Substitutions in a nanobody against a bacterial histidine kinase

Target, a Thermodesulfobacteriota histidine kinase or one domain of it: MDLFQLREQFSRDGILMCFNGPFSHSIIEEIGIAIRNHLAAENIARMAVQDVFAVYIEMTQNARNYLTRRDISPAEAGSATIVIARRDEFYSVTSGNVILNDDVEQLRTRIDHIKAQAPDELKKLIRQQLRAEVQPGAMGAGIGLMEMAKRASGRLEYSVRPVDGRHSFFTLTAHI

Starting nanobody: EVQLVESGGGLVQAGGSLRLSCVASGIISGLYGMAWYRQPPGNERDWVATILFGDIDYADSVKGRFTVSRDNAKNTLYLQMNSLEPEDTATYYCWDKFRDIWGQGTLVTVSS

A model of the two together, with the target as the first chain:
Amino acid sequence: MDLFQLREQFSRDGILMCFNGPFSHSIIEEIGIAIRNHLAAENIARMAVQDVFAVYIEMTQNARNYLTRRDISPAEAGSATIVIARRDEFYSVTSGNVILNDDVEQLRTRIDHIKAQAPDELKKLIRQQLRAEVQPGAMGAGIGLMEMAKRASGRLEYSVRPVDGRHSFFTLTAHI
Amino acid sequence: EVQLVESGGGLVQAGGSLRLSCVASGIISGLYGMAWYRQPPGNERDWVATILFGDIDYADSVKGRFTVSRDNAKNTLYLQMNSLEPEDTATYYCWDKFRDIWGQGTLVTVSS
């Protein structure tokens, strides 16, 4: 890998931060604090800083929770990747992680359904999910995607790329 | 290693007020994804309020009477409960959405 060429690509693509590796809660939090502080120092609207931070947290938590739930170790299937970029006045937050081929169609269906919802409907769906979390130890599943869609103002995009007979690479991008 | 501990529950007369606290240990990014739930005696746990990245939302039954706030320097989430009614009697729990952990609960009893 040529570091100079990598730096030039970061500049062309407006990349502010790229992390590739296993996500622990502490890594997610510390990087999140650094991103939020950096954006706040740039005199960017407080709502945009909050939206980038929120989407970053939701994406990294979703990737971590999925890999943990499906017992996909970082050493066996690679690691999760997160990229935060700025182009002109807009931010993008992109995450990528391996998913099992068996999960692809359910994931497409869920994301497509969420993308079709108006912001007011997403708020209602989030409330419904919160009511469903009534037992100790229940996971807060599903709220993250809806929160991301709400904050991305309908600009949530995904792709799924086959990797091998058991795995695909899932990419999710939110434009803010 | 992250723990949530609720406090501030007790017996209070209808129309009174209580402030619940939820102290979180081991969190450094702030309390950005937290909620309050309550479980009335003999009933299911019910959602009370959520704070998610500065957005605060309340169940209709408590809106206007309950207020969520946080002090990130102390890693503490608060629930200010005013104009309490006997139907507010419950064990109150705080929940960290991102770690999916619950506190032990604190009992609030509202007498007529």
């Amino acid at each position: 890998m040529d570091l100079f060429q990598l730096r030039e690509q970061f500049s062309r693509d407006g990349i502010l931060m790229c992390f590739n590796g296993p996500f622990s809660h502490s890594i997610i939090e510390e990087i999140g604090i650094a991103i939020r502080n950096h954006l706040a120092a740039e005199n960017i609207a407080r709502m945009a800083v909050q939206d980038v931070f929120a989407v970053y947290i939701e994406m990294t938590q979703n990737a971590r929770n999925y890999l943990t739930r499906r017992d996909i170790s970082p050493a066996e299937a690679g690691s999760a990747t997160i990229v935060i970029a700025r182009r002109d006045e807009f931010y993008s937050v992109t995450s990528g992680n391996v998913i099992l081929n068996d999960d692809v169609e359910q994931l497409r269906t869920r994301i497509d359904h969420i993308k079709a919802q108006a912001p007011d409907e997403l708020k209602k769906l989030i409330r419904q999910q919160l009511r469903a979390e009534v037992q100790p130890g229940a996971m807060g599943a599903g709220i993250g995607l809806m929160e991301m869609a709400k904050r991305a103002s309908g600009r949530l995009e995904y792709s799924v790329r086959p990797v091998d007979g058991r795995h695909s690479f899932f990419t999710l991008t939110a434009h803010i | 290693e992250v723990q949530l501990v609720e406090s501030g529950g007790g017996l209070v007369q209808a129309g009174g007020s209580l402030r619940l606290s939820c102290v979180a240990s081991g969190i450094i990014s702030g309390l950005y994804g937290m909620a309050w739930y309550r479980q009335p005696p003999g009933n299911e746990r019910d959602w009370v309020a959520t704070i998610l990245f500065g957005d605060i939302d309340y169940a209709d039954s408590v809106k206007g009477r309950f207020t969520v706030s946080r002090d990130n320097a102390k890693n503490t989430l608060y629930l200010q409960m005013n104009s309490l009614e006997p139907e507010d009697t419950a064990t109150y729990y705080c929940w960290d959405k991102f770690r999916d952990i619950w506190g032990q609960g604190t009992l609030v009893t509202v007498s007529s």

The site is mostly helical. Initially, the binder's CDR1 loop lies by target Glu29 and Ile33, while CDR3 reaches target His25, Glu58 and Gln61. CDR2 and the neighbouring framework cover a stretch including target Phe53, Arg127, Leu130, Glu147 and Lys150. Numbering runs sequentially along each chain, without an antibody scheme.

All structures and outcomes here come from computer prediction, and none from laboratory measurement. Each trial changes the binder and is compared with the working design, the best so far, which stays the same unless a replacement is stated.

1. Q: Binder Leu52 (CDR2) rests against target Glu147, and binder Phe98 (CDR3) against target Ile57, Glu58 and Gln61. What does p.Leu52Val + p.Phe98Trp do? A: Computed binding goes down. Val52 only grazes Glu147, while Trp98 reaches target Ile28 but leaves Glu58. A shorter side chain, a bulkier ring or both may be responsible.

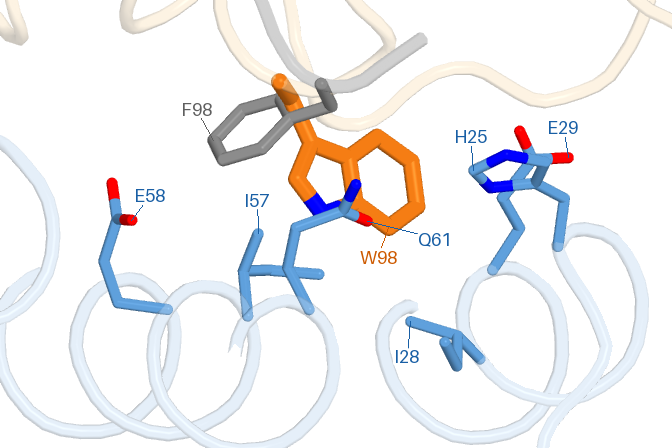
p.Phe98Trp near target Ile57, Glu58 and Gln61, with the old side chain gray, the new one orange and target residues blue. In every panel, a dashed line is a polar contact in that particular model; the description keeps to bonds found in a majority of the models.

2. Q: Binder Ile28 and Tyr32 (CDR1) touch target Glu29 and Phe53 respectively, and binder Tyr58 (CDR2) hydrogen-bonds through backbone to target Arg127. How does p.Ile28Pro + p.Tyr32Asn + p.Tyr58Lys fare? A: It greatly underperforms in silico, and no reliable arrangement emerges. Proline cannot donate a backbone hydrogen bond, which might matter, but no substitution is isolated.

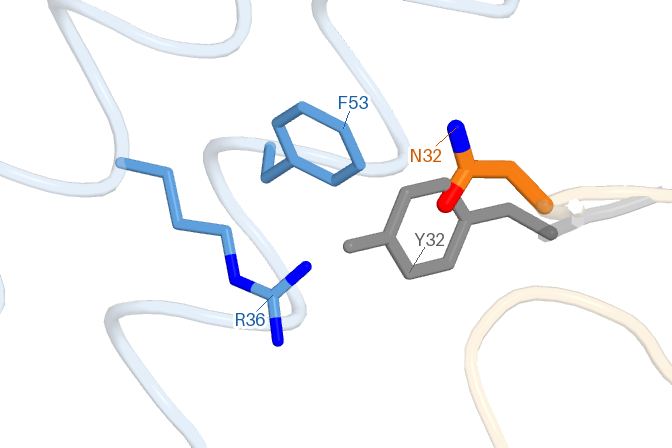
p.Tyr32Asn overlaid on the earlier pose, near target Arg36 and Phe53.

3. Q: Binder Asp55 (CDR2) forms salt bridges with target Lys150 and Arg151, close to the like-charged target Glu147. What follows from p.Asp55Leu? A: It is predicted to destabilize the complex. The binder shifts, and Leu55 makes only glancing contacts. The lost salt bridges probably outweigh any relief from repulsion.

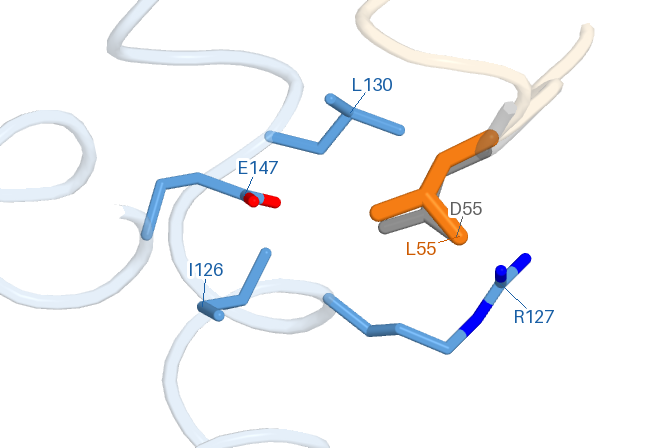
p.Asp55Leu near target Arg127, Leu130 and Glu147, with the old binder overlaid on the new pose.

4. Q: In CDR2, binder Thr50 touches target Leu130 and binder Asp57 pairs with target Arg127; binder Lys97 (CDR3) pairs with target Glu58. What about p.Thr50Asp + p.Asp57Asn + p.Lys97Thr? A: Computed binding drops sharply, leaving the binder's placement uncertain. Removing charge pairs while putting a carboxylate beside leucine could explain it.

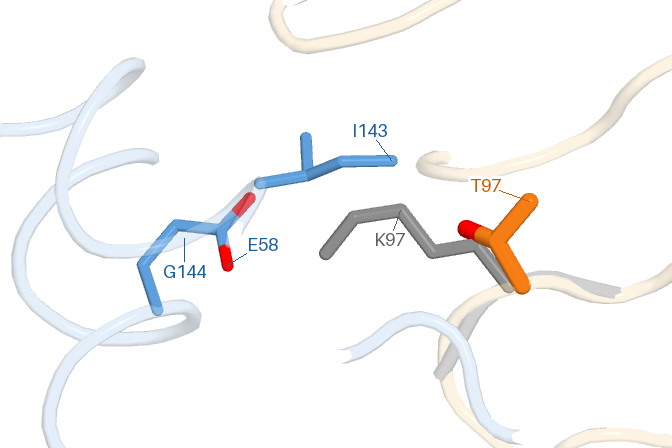
p.Lys97Thr overlaid on the earlier pose, near target Glu58, Ile143 and Gly144.

5. Q: Binder Ile27 (CDR1) just brushes target Glu29. What is the effect of p.Ile27Ala? A: Predicted binding is essentially unchanged, and the substitution is not kept. Ala27 has no lasting target contact, and binder Ile28 loses some of its own. The Ile27 side chain seems to contribute little directly.

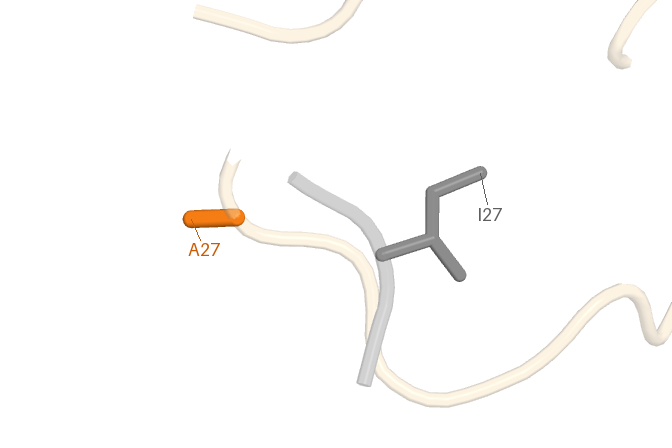
p.Ile27Ala, with the old binder overlaid on the new pose and no target residue near enough to draw.

6. Q: Binder Leu52 touches target Glu147, binder Asp57 pairs with target Arg127, and binder Arg99 (CDR3) meets target His25 and Glu29. How does p.Leu52Glu + p.Asp57Val + p.Arg99Asn compare? A: It is predicted to diminish binding severely. The binder moves, Glu52 sits near target Glu58, and Val57 lies against Arg127. Repulsion at Glu52 and the salt bridges lost at binder positions 57 and 99 are all plausible causes.

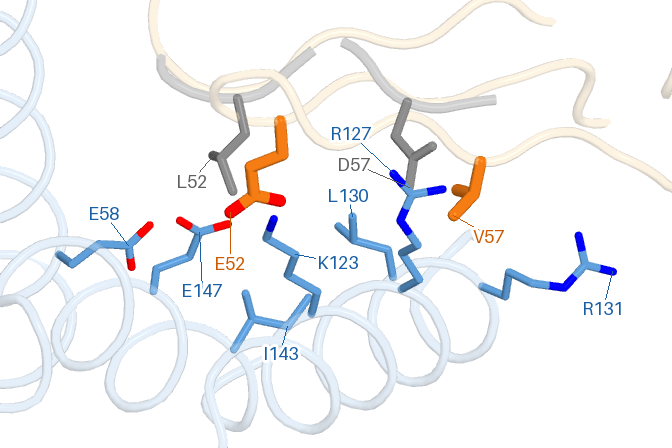
p.Leu52Glu + p.Asp57Val near target Glu58, Arg127, Leu130 and Glu147.

7. Q: Binder Asp57 has a salt bridge to target Arg127. What does p.Asp57Tyr do? A: It is predicted to boost binding and enters the working design. Tyr57 lies along target Lys123, Ile126, Arg127 and Leu130 and hydrogen-bonds to target Lys150. Covering the nonpolar parts of these side chains apparently repays the lost salt bridge, even though binder Lys97 also loses its pairing with target Glu58.

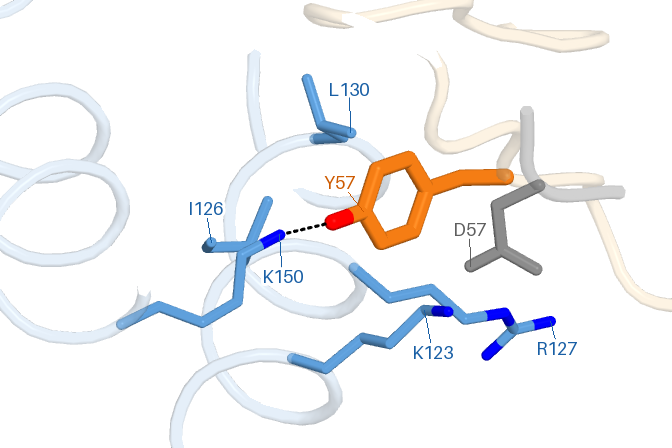
p.Asp57Tyr among target Lys123, Ile126, Arg127, Leu130 and Lys150.

8. Q: Binder Phe53 (CDR2) nestles among target Phe53, Ala54, Ile57 and Glu58, and binder Asp100 (CDR3) touches target Gly137. What comes of p.Phe53Tyr + p.Asp100Asn? A: The pair underperforms in silico. Tyr53 adds a hydrogen bond to Glu58, but Asn100 only skims the target and binder Ile28 loses packing. These losses may outweigh the new bond.

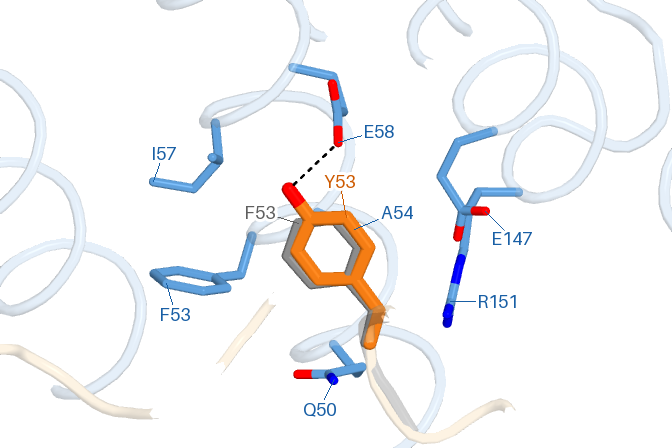
p.Phe53Tyr among target Phe53, Ala54, Ile57 and Glu58.

9. Q: Binder Arg99 leans on target His25 and forms a salt bridge with target Glu29. How does p.Arg99Tyr fare? A: Computed binding falls. Tyr99 hydrogen-bonds to Glu29 but gives up His25, and binder Ser29 loses its hold on Glu29. A neutral hydroxyl seems a poor replacement for a positive charge here.

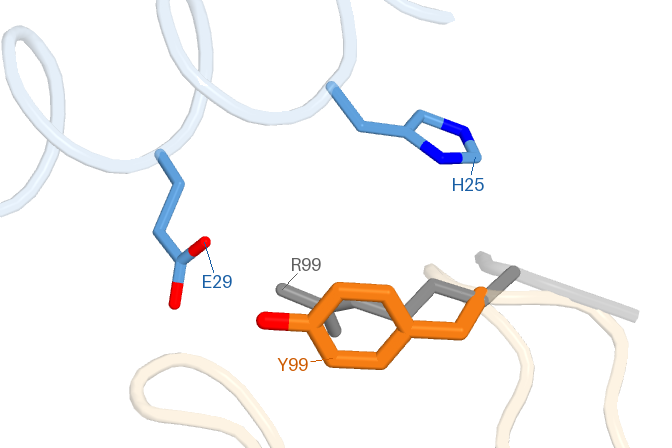
p.Arg99Tyr near target His25 and Glu29.

10. Q: Binder Tyr32 touches target Phe53, and binder Trp95 (CDR3) rests on target Pro136. What about p.Tyr32Glu + p.Trp95Ile? A: The combination is predicted to destabilize the complex. Glu32 gains a salt bridge to target Arg36 and a hydrogen bond to target Gln50, while Ile95 makes no stable contact. Losing the ring against proline may be the cost, though it is not tested alone.

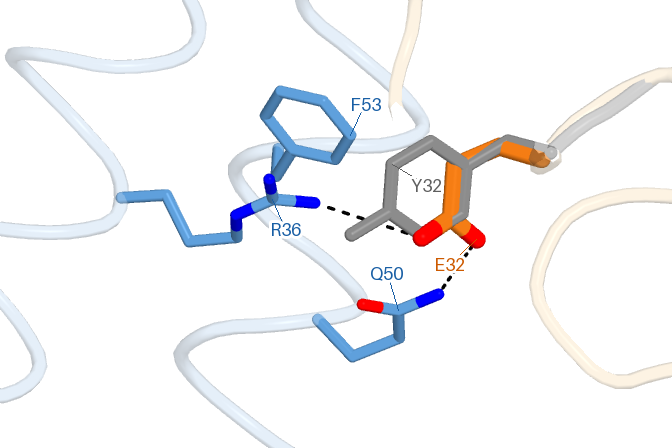
p.Tyr32Glu near target Arg36, Gln50 and Phe53.

11. Q: Binder Leu52 sits against target Glu147. What follows from p.Leu52Arg? A: Computed binding goes down steeply. Arg52 forms salt bridges with target Glu58 and Glu147, yet binder Ile28 and Ser29 lose contacts. Fitting a long, charged side chain here may cost more in lost water and disturbed packing than those bridges return.

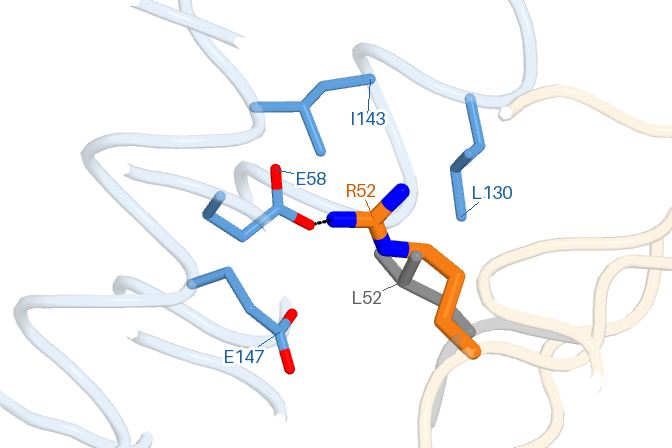
p.Leu52Arg near target Glu58, Leu130 and Glu147.

12. Q: Binder Ile28 contacts target Glu29 and Ile33, and binder Tyr57 covers target Ile126, Arg127 and Leu130. How does p.Ile28Thr + p.Tyr57Glu compare? A: It underperforms badly in silico. Thr28 keeps only a faint touch on Ile33, and Glu57 on Arg127. Both smaller, more polar residues give up packing, so either could contribute.

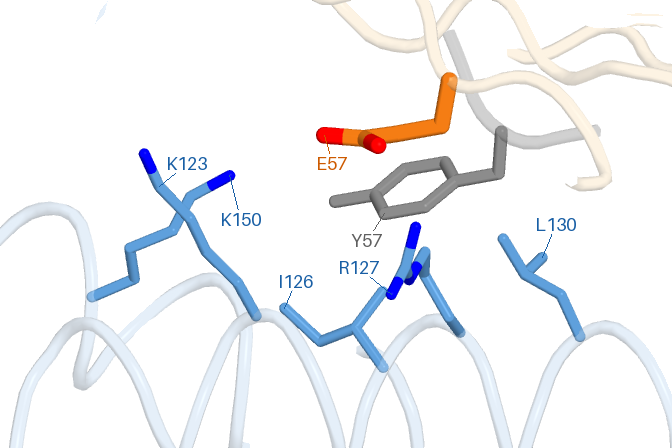
p.Tyr57Glu near target Ile126, Arg127, Leu130 and Lys150.

13. Q: Binder Ser29 (CDR1) hydrogen-bonds to target Glu29 and, through backbone, to target Arg36; binder Leu52 touches target Glu147. What does p.Ser29Leu + p.Leu52Lys do? A: It is predicted to diminish binding greatly. Leu29 loses touch with the target, while Lys52 pairs with target Glu58. The broken CDR1 bonds and the charge at binder position 52 may both hurt.

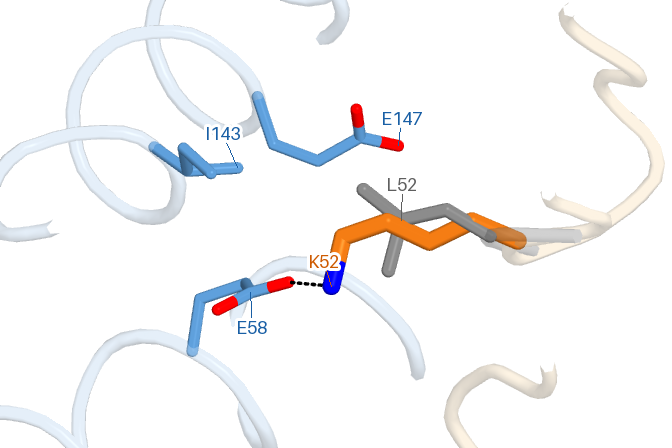
p.Leu52Lys near target Glu58, Ile143 and Glu147.

14. Q: Binder Tyr32 meets target Phe53, and binder Tyr57 spans target Lys123 to Leu130 while bonding to target Lys150. What comes of p.Tyr32Arg + p.Tyr57Trp? A: The complex is predicted to be strongly destabilized, with no trustworthy placement. Arg32 might repel target Arg36, or Trp57 might be too large; there are no dependable contacts to decide.

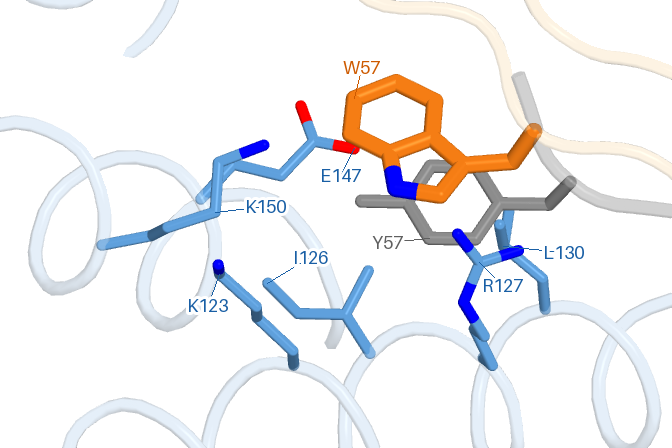
p.Tyr57Trp near target Ile126, Arg127, Leu130 and Lys150.

15. Q: Binder Ser29 bonds to target Glu29 and Arg36 and touches target Ile33. How does p.Ser29Tyr fare? A: Computed binding declines. Tyr29 keeps only its packing against Glu29, and binder Ile28 loses its backbone bond there. As with leucine, extra bulk probably prevents the loop's close approach.

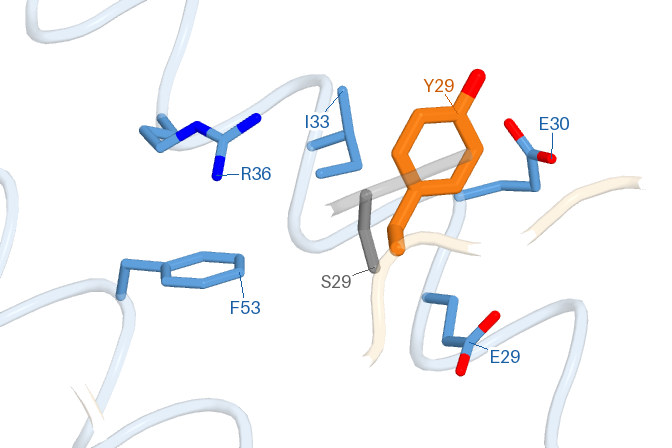
p.Ser29Tyr near target Glu29, Ile33 and Arg36.

16. Q: Binder Ile28 touches target Glu29 and Ile33, binder Phe53 sits by target Ile57 and Glu58, and binder Lys97 now only grazes target Glu58 and Ile143. What about p.Ile28Lys + p.Phe53Tyr + p.Lys97Arg? A: It outperforms the working design in silico and replaces it. Lys28 pairs with target Glu30, Tyr53 hydrogen-bonds to Glu58, and Arg97 bridges to Glu58 and target Glu133. Matching these acidic residues probably helps, but no substitution earns sole credit; Tyr53 also featured in the setback of trial 8.

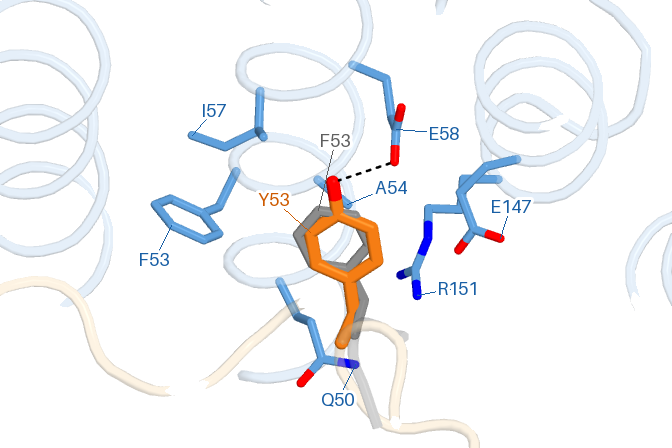
p.Phe53Tyr near target Phe53, Ile57, Glu58 and Arg151.

17. Q: Binder Ile27 still only brushes target Glu29. What is the effect of p.Ile27Val? A: It is predicted to diminish binding. Val27 brushes Glu29 just as lightly, and alanine was tolerated earlier, so the contacts do not explain this result.

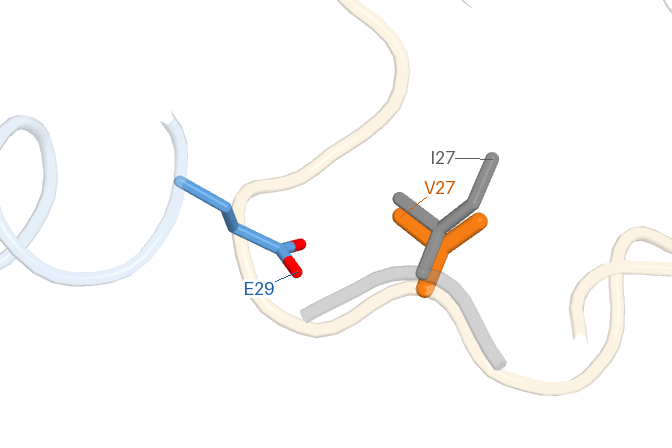
p.Ile27Val beside target Glu29.

18. Q: Binder Tyr32 lies against target Phe53 and Ile57, and binder Phe98 against target Ile57, Glu58 and Gln61. What does p.Tyr32Glu + p.Phe98His do? A: Computed binding goes up, and both substitutions join the working design. Glu32 again engages target Arg36 and Gln50, while His98 keeps Ile57 and Gln61 and hydrogen-bonds to Glu58. Adding polar bonds while retaining much of the packing likely helps. The contrast with trial 10 casts suspicion on p.Trp95Ile, although the backgrounds differ.

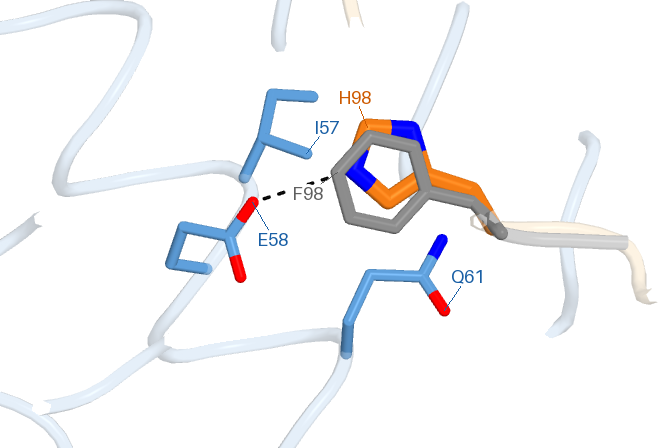
p.Phe98His near target Ile57, Glu58 and Gln61.

The best design overall carries p.Ile28Lys + p.Tyr32Glu + p.Phe53Tyr + p.Asp57Tyr + p.Lys97Arg + p.Phe98His. It far outperforms the starting nanobody in silico, and its interface is predicted with confidence.

Final nanobody: EVQLVESGGGLVQAGGSLRLSCVASGIKSGLEGMAWYRQPPGNERDWVATILYGDIYYADSVKGRFTVSRDNAKNTLYLQMNSLEPEDTATYYCWDRHRDIWGQGTLVTVSS

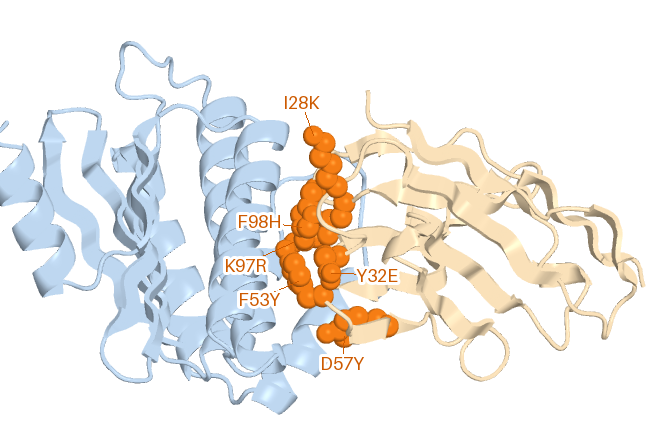
The whole final complex, with the target pale blue, the binder pale orange and side chains that differ from the start as orange spheres.

What does this target want from a binder? The predictions favor aromatic cover over its nonpolar surfaces. Tyrosine at binder position 57, along target Ile126, Arg127 and Leu130, is the only gain traced to a single substitution. The best design also has a ring at binder position 53 against target Phe53, Ala54 and Ile57, and keeps binder Trp95 on target Pro136.

Around that packing, the predictions favor matched polar partners: binder Asp55 for target Lys150 and Arg151, and small binder Ser29 together with positive binder Arg99 for target Glu29. Supported only in combinations are binder Lys28 for target Glu30, binder Glu32 for target Arg36, and binder Tyr53, Arg97 and His98 around target Glu58.

The predictions argue against bulk at binder position 29, removing the charges at 55 or 99, and replacing binder Leu52, where every variant tried underperforms in silico. Arginine there shows that new salt bridges alone do not guarantee better predicted binding.